Engineer: What surface of the target does the binder cover?

Analyst: The target is a bacterial DUF3795 domain-containing protein, and the binder, a nanobody, covers a patch of helices and loops where hydrophobic side chains lie among polar ones. The structures and binding effects here may be plausible, but all are computed and none measured.

Engineer: The target sequence is: MAKNIACCGLDCDECLAYKATVSNSDELRKQTADQWSKMFNGNIEPETINCLGCKSEVLFSHCNVCEIRKCSLDKGLDNCGKCSQFSCETVEGVLQHAPEARVNLERIKNFQ

The starting binder is: QVQLQESGGGLVQAGGSLRLSCAASGRTAKLPAMGWFRQAPGKEREFVATVILKGDNEVYADFVKGRFTLSRDNAKNMVYLQMNSLKPEDTAVYYCGANTLYEVNEVRKIKYYWGQGTQVTVSS

A model of the two together, with the target as the first chain:
């Protein structure tokens, strides 16, 4: 059972940036930067691969502008599974590409 | 300018226990995370365990397999590592590490601080 769930339902324990940060692995930062640069057609530098979760101040730059995180935190919710409007168009932007995140949020919703 | 001081290392027989302590001092405004790393002779420093101080999440390396437990005392800026069921392969210098957040040209980065290490020796 996933216990470290981001606002959008992704499992932070499986996230490459989170893993790199908690283990302080520059090798994993380089691997993550290479993979994400190809995936997003960008030039991501390894030293920016830092994240300690949605509720922390240590965030990868994309997370700082994430609408899902902002909305969830503004409503005082741990994640979108606790939102009465689940699953809105905003979170569906992630869930369509991350079935494991949907499973995590639906589990949280059903236990409410 | 964070200083870290480890203590609690020593010699123990296989199957025994030790509790490591790490005291943080200096500029200790809410640190994002603190953790433990170890280095055996001739090997690179490796991750053991980290606690995320905001959110209270704990992460352990796979080799720990429930044998080690993190705890903390926020009032004293202390983090502890309870090590049980110790094995000879756990022999290493154990380092406390902490990170701080800083900003360069509006890009947030982290810097790590390290203690001097405490020796743990597990005899067979």
């Amino acid at each position: 059972m996933a216990k470290n769930i981001a606002c959008c339902g992704l499992d932070c324990d499986e996230c490459l940036a989170y893993k790199a940060t908690v283990s302080n692995s520059d090798e994993l930062r380089k691997q993550t930067a290479d993979q994400w640069s190809k995936m997003f057609n960008g030039n991501i530098e390894p030293e920016t691969i830092n994240c300690l979760g949605c509720k922390s101040e240590v965030l990868f730059s994309h997370c700082n502008v994430c609408e899902i995180r902002k909305c969830s935190l503004d409503k005082g919710l741990d994640n979108c599974g606790k939102c009465s409007q689940f699953s809105c168009e905003t979170v569906e932007g992630v869930l369509q590409h991350a079935p494991e995140a949907r499973v995590n949020l639906e589990r949280i919703k059903n236990f409410q | 300018q964070v200083q870290l001081q480890e203590s609690g290392g020593g010699l123990v027989q296989a199957g025994g226990s030790l509790r490591l302590s790490c005291a943080a001092s200096g500029r200790t405004a809410k640190l994002p995370a603190m953790g433990w790393f170890r280095q055996a002779p001739g090997k690179e420093r490796e991750f053991v365990a980290t606690v995320i101080l905001k959110g209270d999440n704990e992460v352990y390396a796979d080799f720990v397999k429930g044998r080690f437990t993190l705890s903390r005392d926020n009032a004293k800026n202390m983090v502890y590592l309870q090590m049980n069921s110790l094995k000879p392969e756990d022999t290493a210098v154990y380092y406390c590490g902490a990170n701080t957040l800083y900003e360069v040209n509006e890009v947030r980065k982290i810097k790590y601080y390290w203690g001097q290490g405490t020796q743990v020796t597990v005899s067979s």

Numbering sequentially along each chain, rather than by an antibody scheme, what touches what?

Analyst: The binder's framework residues F37 and F47 lie against the target's V22 to N24 stretch. CDR2 meets the target's Y18, V22 and L52, and P32 in CDR1 rests on the target's V58. CDR3 reaches the target's T21, N24, E47, T48, N50, E57 and V58.

Engineer: If Y112W goes into the binder, is the complex more or less stable?

Analyst: More stable, by prediction. In CDR3, Y112 hydrogen-bonds to the backbone of the target's T21 and packs against its N24. Tryptophan gives up the T21 bond but both packs against N24 and hydrogen-bonds to it. Its broad ring and NH donor probably suit that amide. The edit is carried forward.

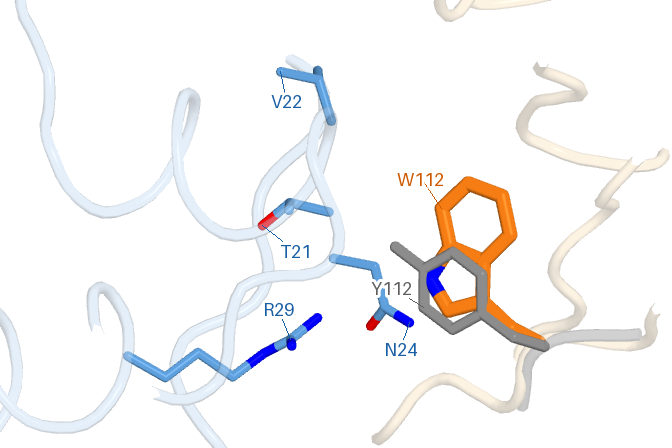
Y112W beside the target's T21, V22, N24 and R29, with the old side chain gray, the new one orange and target residues blue. Each close-up shows one of several predicted models, with close polar atoms joined by dashes; the discussion ignores those that don't recur across predictions.

Engineer: Would T50W+L101E hurt how the binder sticks?

Analyst: Yes, it's predicted to hurt badly. T50 in CDR2 packs against the target's V22 and hydrogen-bonds to its backbone, while L101 in CDR3 lies against the target's E57 and V58. With both replaced, no reliable bound arrangement emerges. Tryptophan may be too bulky, or glutamate may repel E57, but the pair can't be separated. Both are dropped.

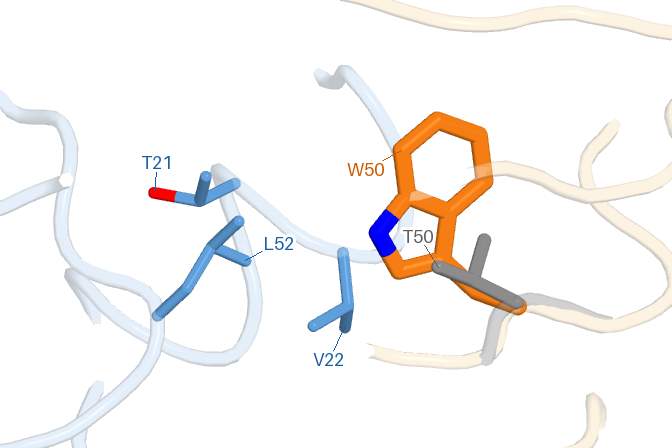
T50W, with the variant laid onto the earlier design's pose, near the target's T21, V22 and L52.

Engineer: Could W112A cost the binder some of its grip?

Analyst: Yes, the predicted grip loosens sharply. Alanine loses the hydrogen bond to the target's N24 and only grazes that residue. Since this is a lone edit, it points to a real need for a large side chain here. W112 stays.

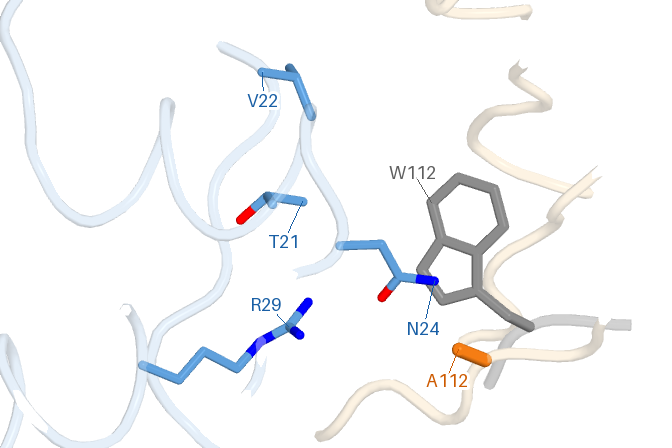
W112A near the target's T21, V22, N24 and R29.

Engineer: What's the binding outcome of I52Y+K54D?

Analyst: A large predicted reduction. In CDR2, I52 nestles against the target's Y18 and L52, and K54 just brushes the target's K55. The variant has no dependable pose, so there are no new contacts to read. Tyrosine might overfill the space, though the charge reversal could also contribute. Neither is kept.

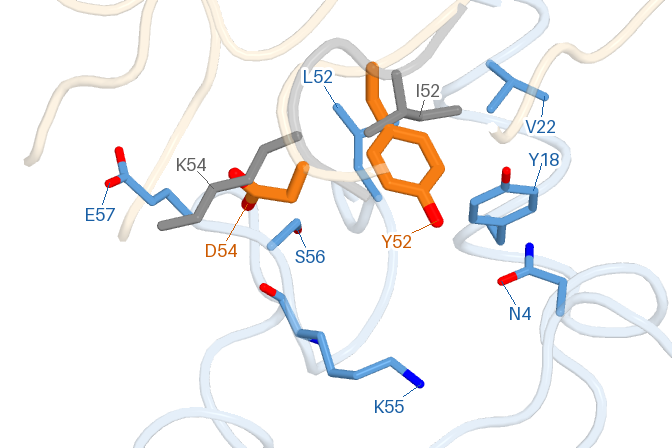
I52Y+K54D near the target's Y18, V22, L52 and K55.

Engineer: Does A33R+R108W outperform the best design so far?

Analyst: No, it's predicted to underperform by a wide margin. A33 in CDR1 lightly touches the target's L52, and R108 in CDR3 skims the target's N50 and E57 in this model. The variant's placement is uncertain. A long, charged arginine beside that leucine could be awkward, as could a rigid ring at 108. Both edits are discarded.

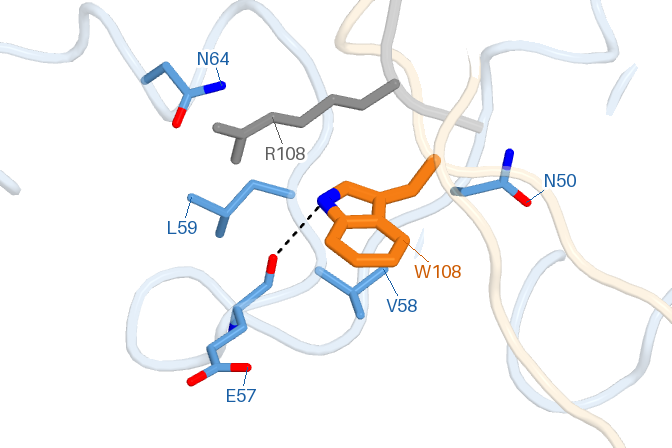
R108W near the target's N50, E57, V58, L59 and N64.

Engineer: Is L101W bad news for binding?

Analyst: Neither good nor bad, as modelled. Tryptophan keeps leucine's packing against the target's E57 and V58 and adds a hydrogen bond to E57, while the binder's P32 picks up the target's L52. The added contacts bring no clear gain, so L101 remains.

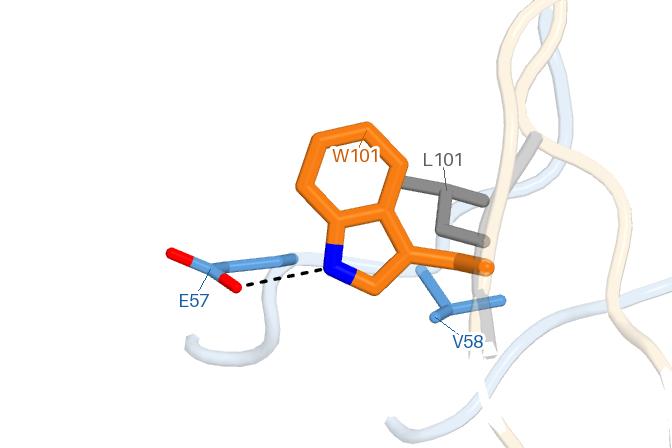
L101W beside the target's E57 and V58.

Engineer: With P32L+V59M, is the complex more or less stable?

Analyst: About equally stable, by prediction. The binder's residue 32 shifts from the target's V58 to its L52. In CDR2, methionine keeps V59's contacts with the target's Y18 and V22 and extends to its D13 and K19. The binder's N57 also gains a hydrogen bond to D13. However, the binder's I52 loses the target's L52, and L101 loses the target's E57. Gains and losses may cancel, and the pair is left behind.

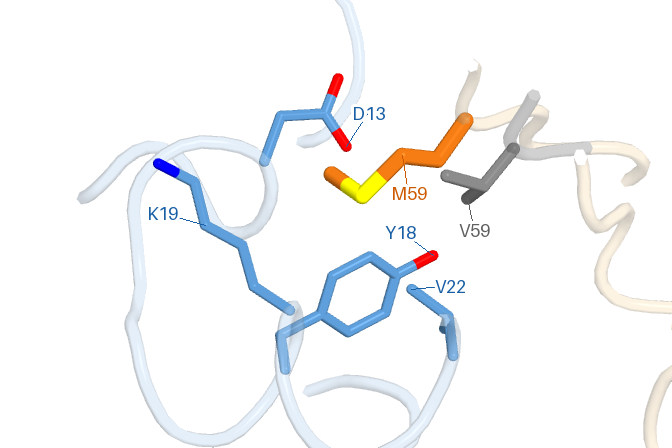
V59M near the target's D13, Y18, K19 and V22.

Engineer: Would I52V+I110L hurt how the binder sticks?

Analyst: No, it's predicted to help. Valine keeps isoleucine's contacts with the target's Y18 and L52, and leucine at 110 in CDR3 still lies against the target's N50 and V58. The binder's N57 gains a hydrogen bond to the target's D13, while V59 loses the target's Y18. Subtly different hydrophobic shapes may seat the loops better, but the contacts don't say which edit matters. Both are carried forward.

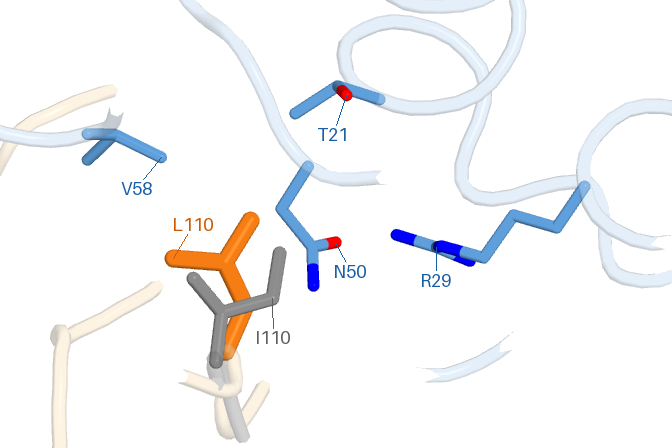
I110L near the target's T21, R29, N50 and V58.

Engineer: Could K54I+G55N cost the binder some grip?

Analyst: No, the predicted grip tightens. K54 hardly meets the target's K55, whereas isoleucine packs against it, perhaps helped by removing a like charge. G55, also in CDR2, has no lasting contact, but asparagine hydrogen-bonds to the target's N4. The binder's V52 loses the target's Y18 along the way. The gain belongs to the pair, and both join the best design so far.

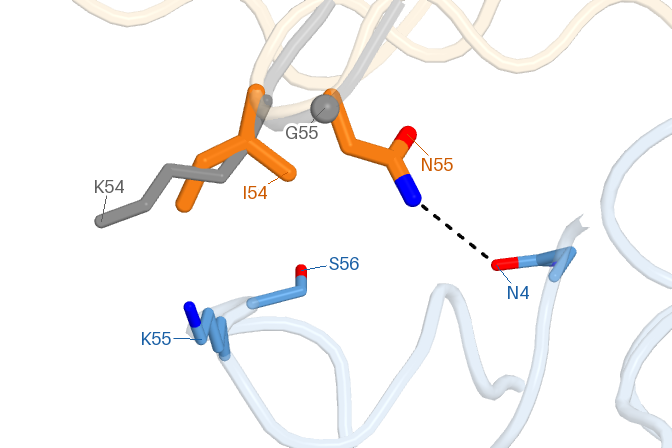
K54I+G55N beside the target's N4, K55 and S56.

Engineer: What's the binding outcome of T50A+N55R?

Analyst: A predicted reduction. Alanine loses threonine's hydrogen bond to the backbone of the target's V22 and most of the packing. Arginine trades the bond to the target's N4 for one to its I5 backbone, packing against its K55 and a salt bridge with its D78. The binder's V52 and I54 gain contacts with the target's Y18 and S56, respectively, but the binder's N57 and E58 lose their bonds to the target's K3. The lost hydrogen bonds may outweigh all those additions. Neither edit is kept.

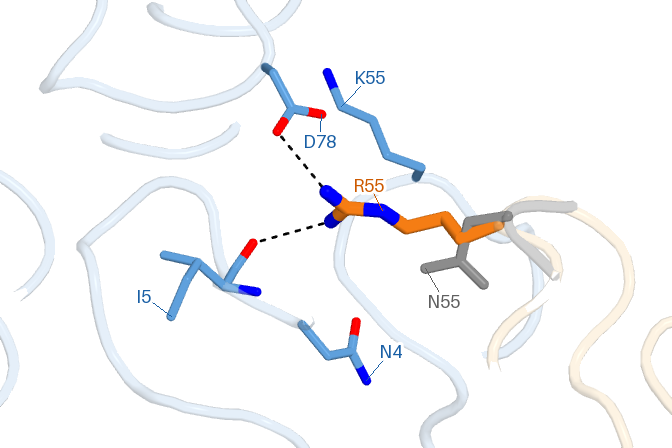
N55R near the target's N4, I5, K55 and D78.

Engineer: Does R108K outperform the best design so far?

Analyst: No, they're predicted to perform alike. Here arginine hydrogen-bonds to the backbone of the target's E57, while lysine keeps the charge but makes no consistent contact. That bond seems to contribute little. R108 is retained.

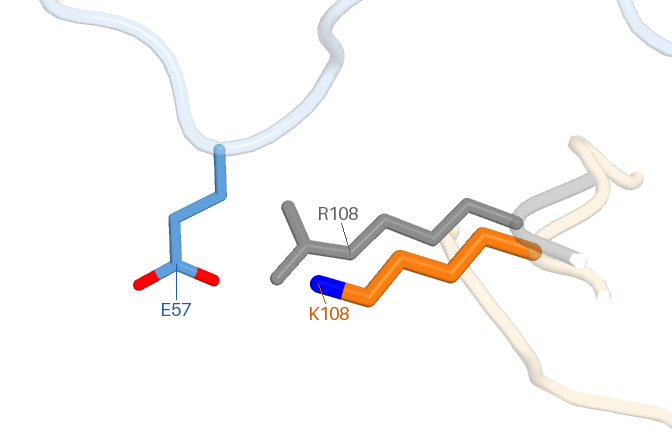
R108K near the target's E57.

Engineer: Is L101I+V107L bad news for binding?

Analyst: Neither good nor bad in the prediction. Isoleucine holds on to the target's V58 but loses its E57. Further along CDR3, leucine packs against the target's T48, which V107 only brushes. It looks like an even exchange of minor contacts, and neither edit is adopted.

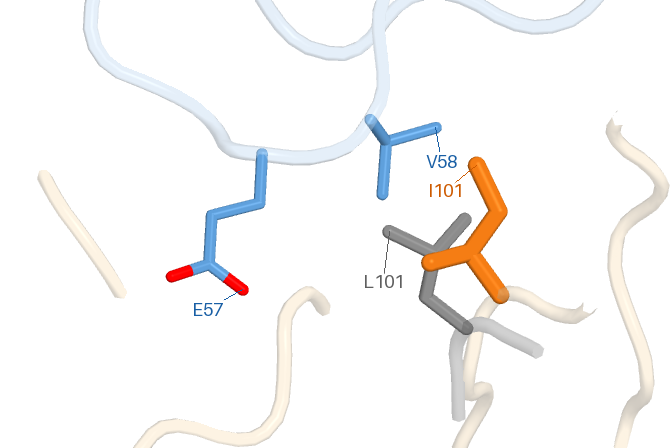
L101I beside the target's E57 and V58.

Engineer: With V107S+L110I, is the complex more or less stable?

Analyst: About equally stable, as computed. Serine, like valine, scarcely reaches the target's T48, and the restored isoleucine covers the target's N50 and V58 as leucine does. This hints that I52V matters more in the earlier pair, though no design isolates it. V107 and L110 stay.

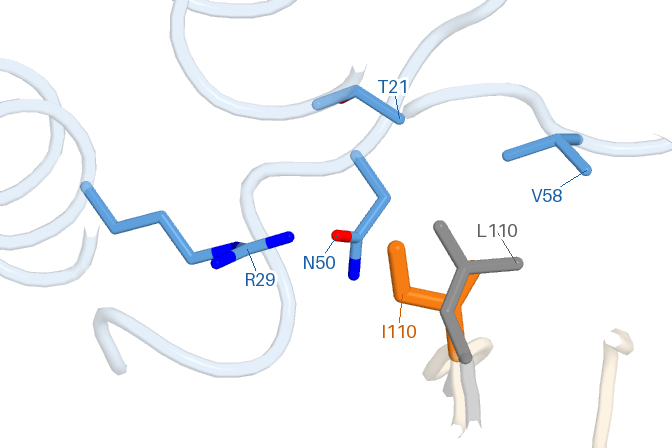
L110I near the target's T21, R29, N50 and V58.

Engineer: Would N57Y+R108Q hurt how the binder sticks?

Analyst: No, the prediction shows no real effect. N57 in CDR2 hydrogen-bonds to the target's K3, D13 and Y18 and rests against its N4. Tyrosine keeps only the D13 bond but packs against K3, N4 and D13. Glutamine at 108 exchanges the backbone bond to the target's E57 for scattered light touches. The binder's I54 gains the target's S56, while the binder's N55 and E58 lose their bonds to the target's N4 and K3. Ring packing may make up for lost hydrogen bonds. The pair isn't carried forward.

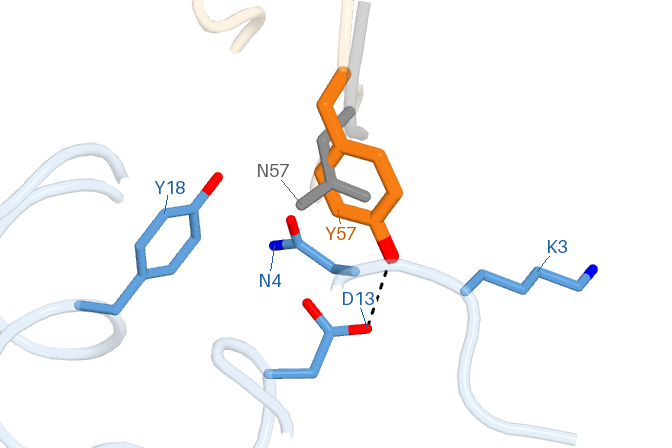
N57Y near the target's K3, N4, D13 and Y18.

Engineer: Could L101R cost the binder some grip?

Analyst: No, the predicted grip stays as before. Arginine only grazes the target's E57 and V58, where leucine packs, and forms no salt bridge despite the nearby acid. The binder's R108 gains a hydrogen bond to the target's N64. Position 101 appears tolerant, and leucine is kept.

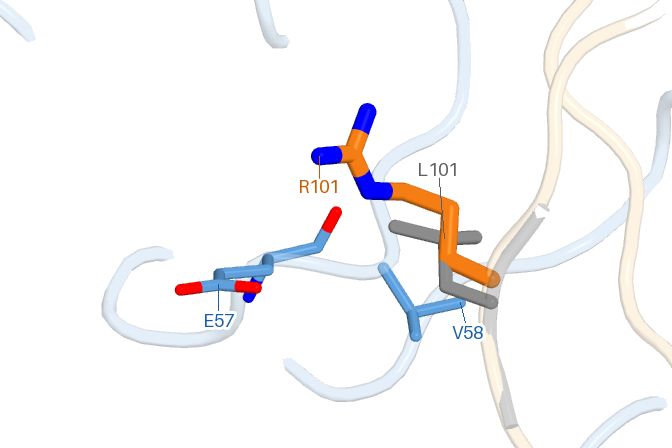
L101R beside the target's E57 and V58.

Engineer: What's the binding outcome of T50F+E58R?

Analyst: A large predicted reduction. Phenylalanine packs against the target's V22 and L52 but can't make threonine's hydrogen bond to the V22 backbone. In CDR2, the binder's E58 bonds through its backbone to the target's K3, whereas arginine has no stable contact, possibly because it is repelled by that lysine. The binder's V52 and I54 gain the target's Y18 and S56, apparently too little to compensate. Either edit could be responsible, and both are dropped.

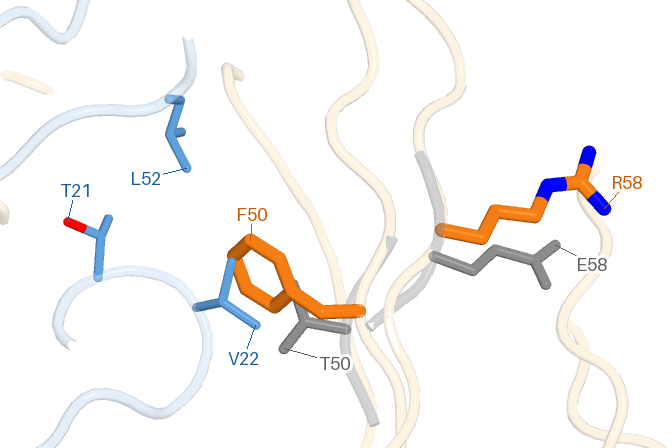
T50F+E58R, with the target's T21, V22 and L52 drawn.

Engineer: Which design is best overall?

Analyst: The one carrying I52V+K54I+G55N+I110L+Y112W. It is predicted to bind far better than the start, with a confidently modelled interface.

Its sequence is: QVQLQESGGGLVQAGGSLRLSCAASGRTAKLPAMGWFRQAPGKEREFVATVVLINDNEVYADFVKGRFTLSRDNAKNMVYLQMNSLKPEDTAVYYCGANTLYEVNEVRKLKWYWGQGTQVTVSS

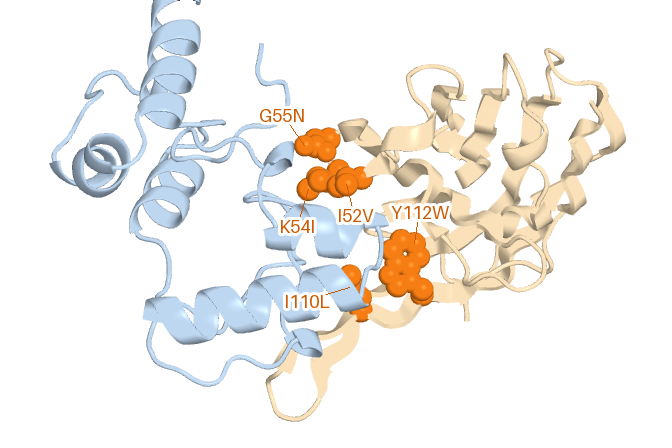
The whole final complex, with the target pale blue, the binder pale orange and side chains that differ from the start as orange spheres.

Engineer: What does this target want from a binder?

Analyst: The predictions most clearly favor a large aromatic at binder position 112, with tryptophan the best tried against the target's N24. They also favor threonine at binder position 50, small and able to bond to the target's V22 backbone. Every design replacing it fares worse, although each carries a second edit. The binder's F37 and F47 cover the neighboring surface but are never varied.

In CDR2, the favored combination is a compact V52 against the target's L52, a hydrophobic I54 against its K55, and N55, N57 and E58 hydrogen-bonding around its K3, N4, D13 and Y18. Tyrosine at binder position 57 is tolerated alongside R108Q. In CDR3, either leucine or isoleucine suits position 110, while 101, 107 and 108 accept several side chains without predicted gain.

The predictions argue against shrinking W112 to alanine or replacing T50. They also warrant caution with A33R, I52Y, K54D, N55R, E58R, L101E and R108W, each seen only in a pair that fares worse. Extra contacts alone don't guarantee better predicted binding on this surface.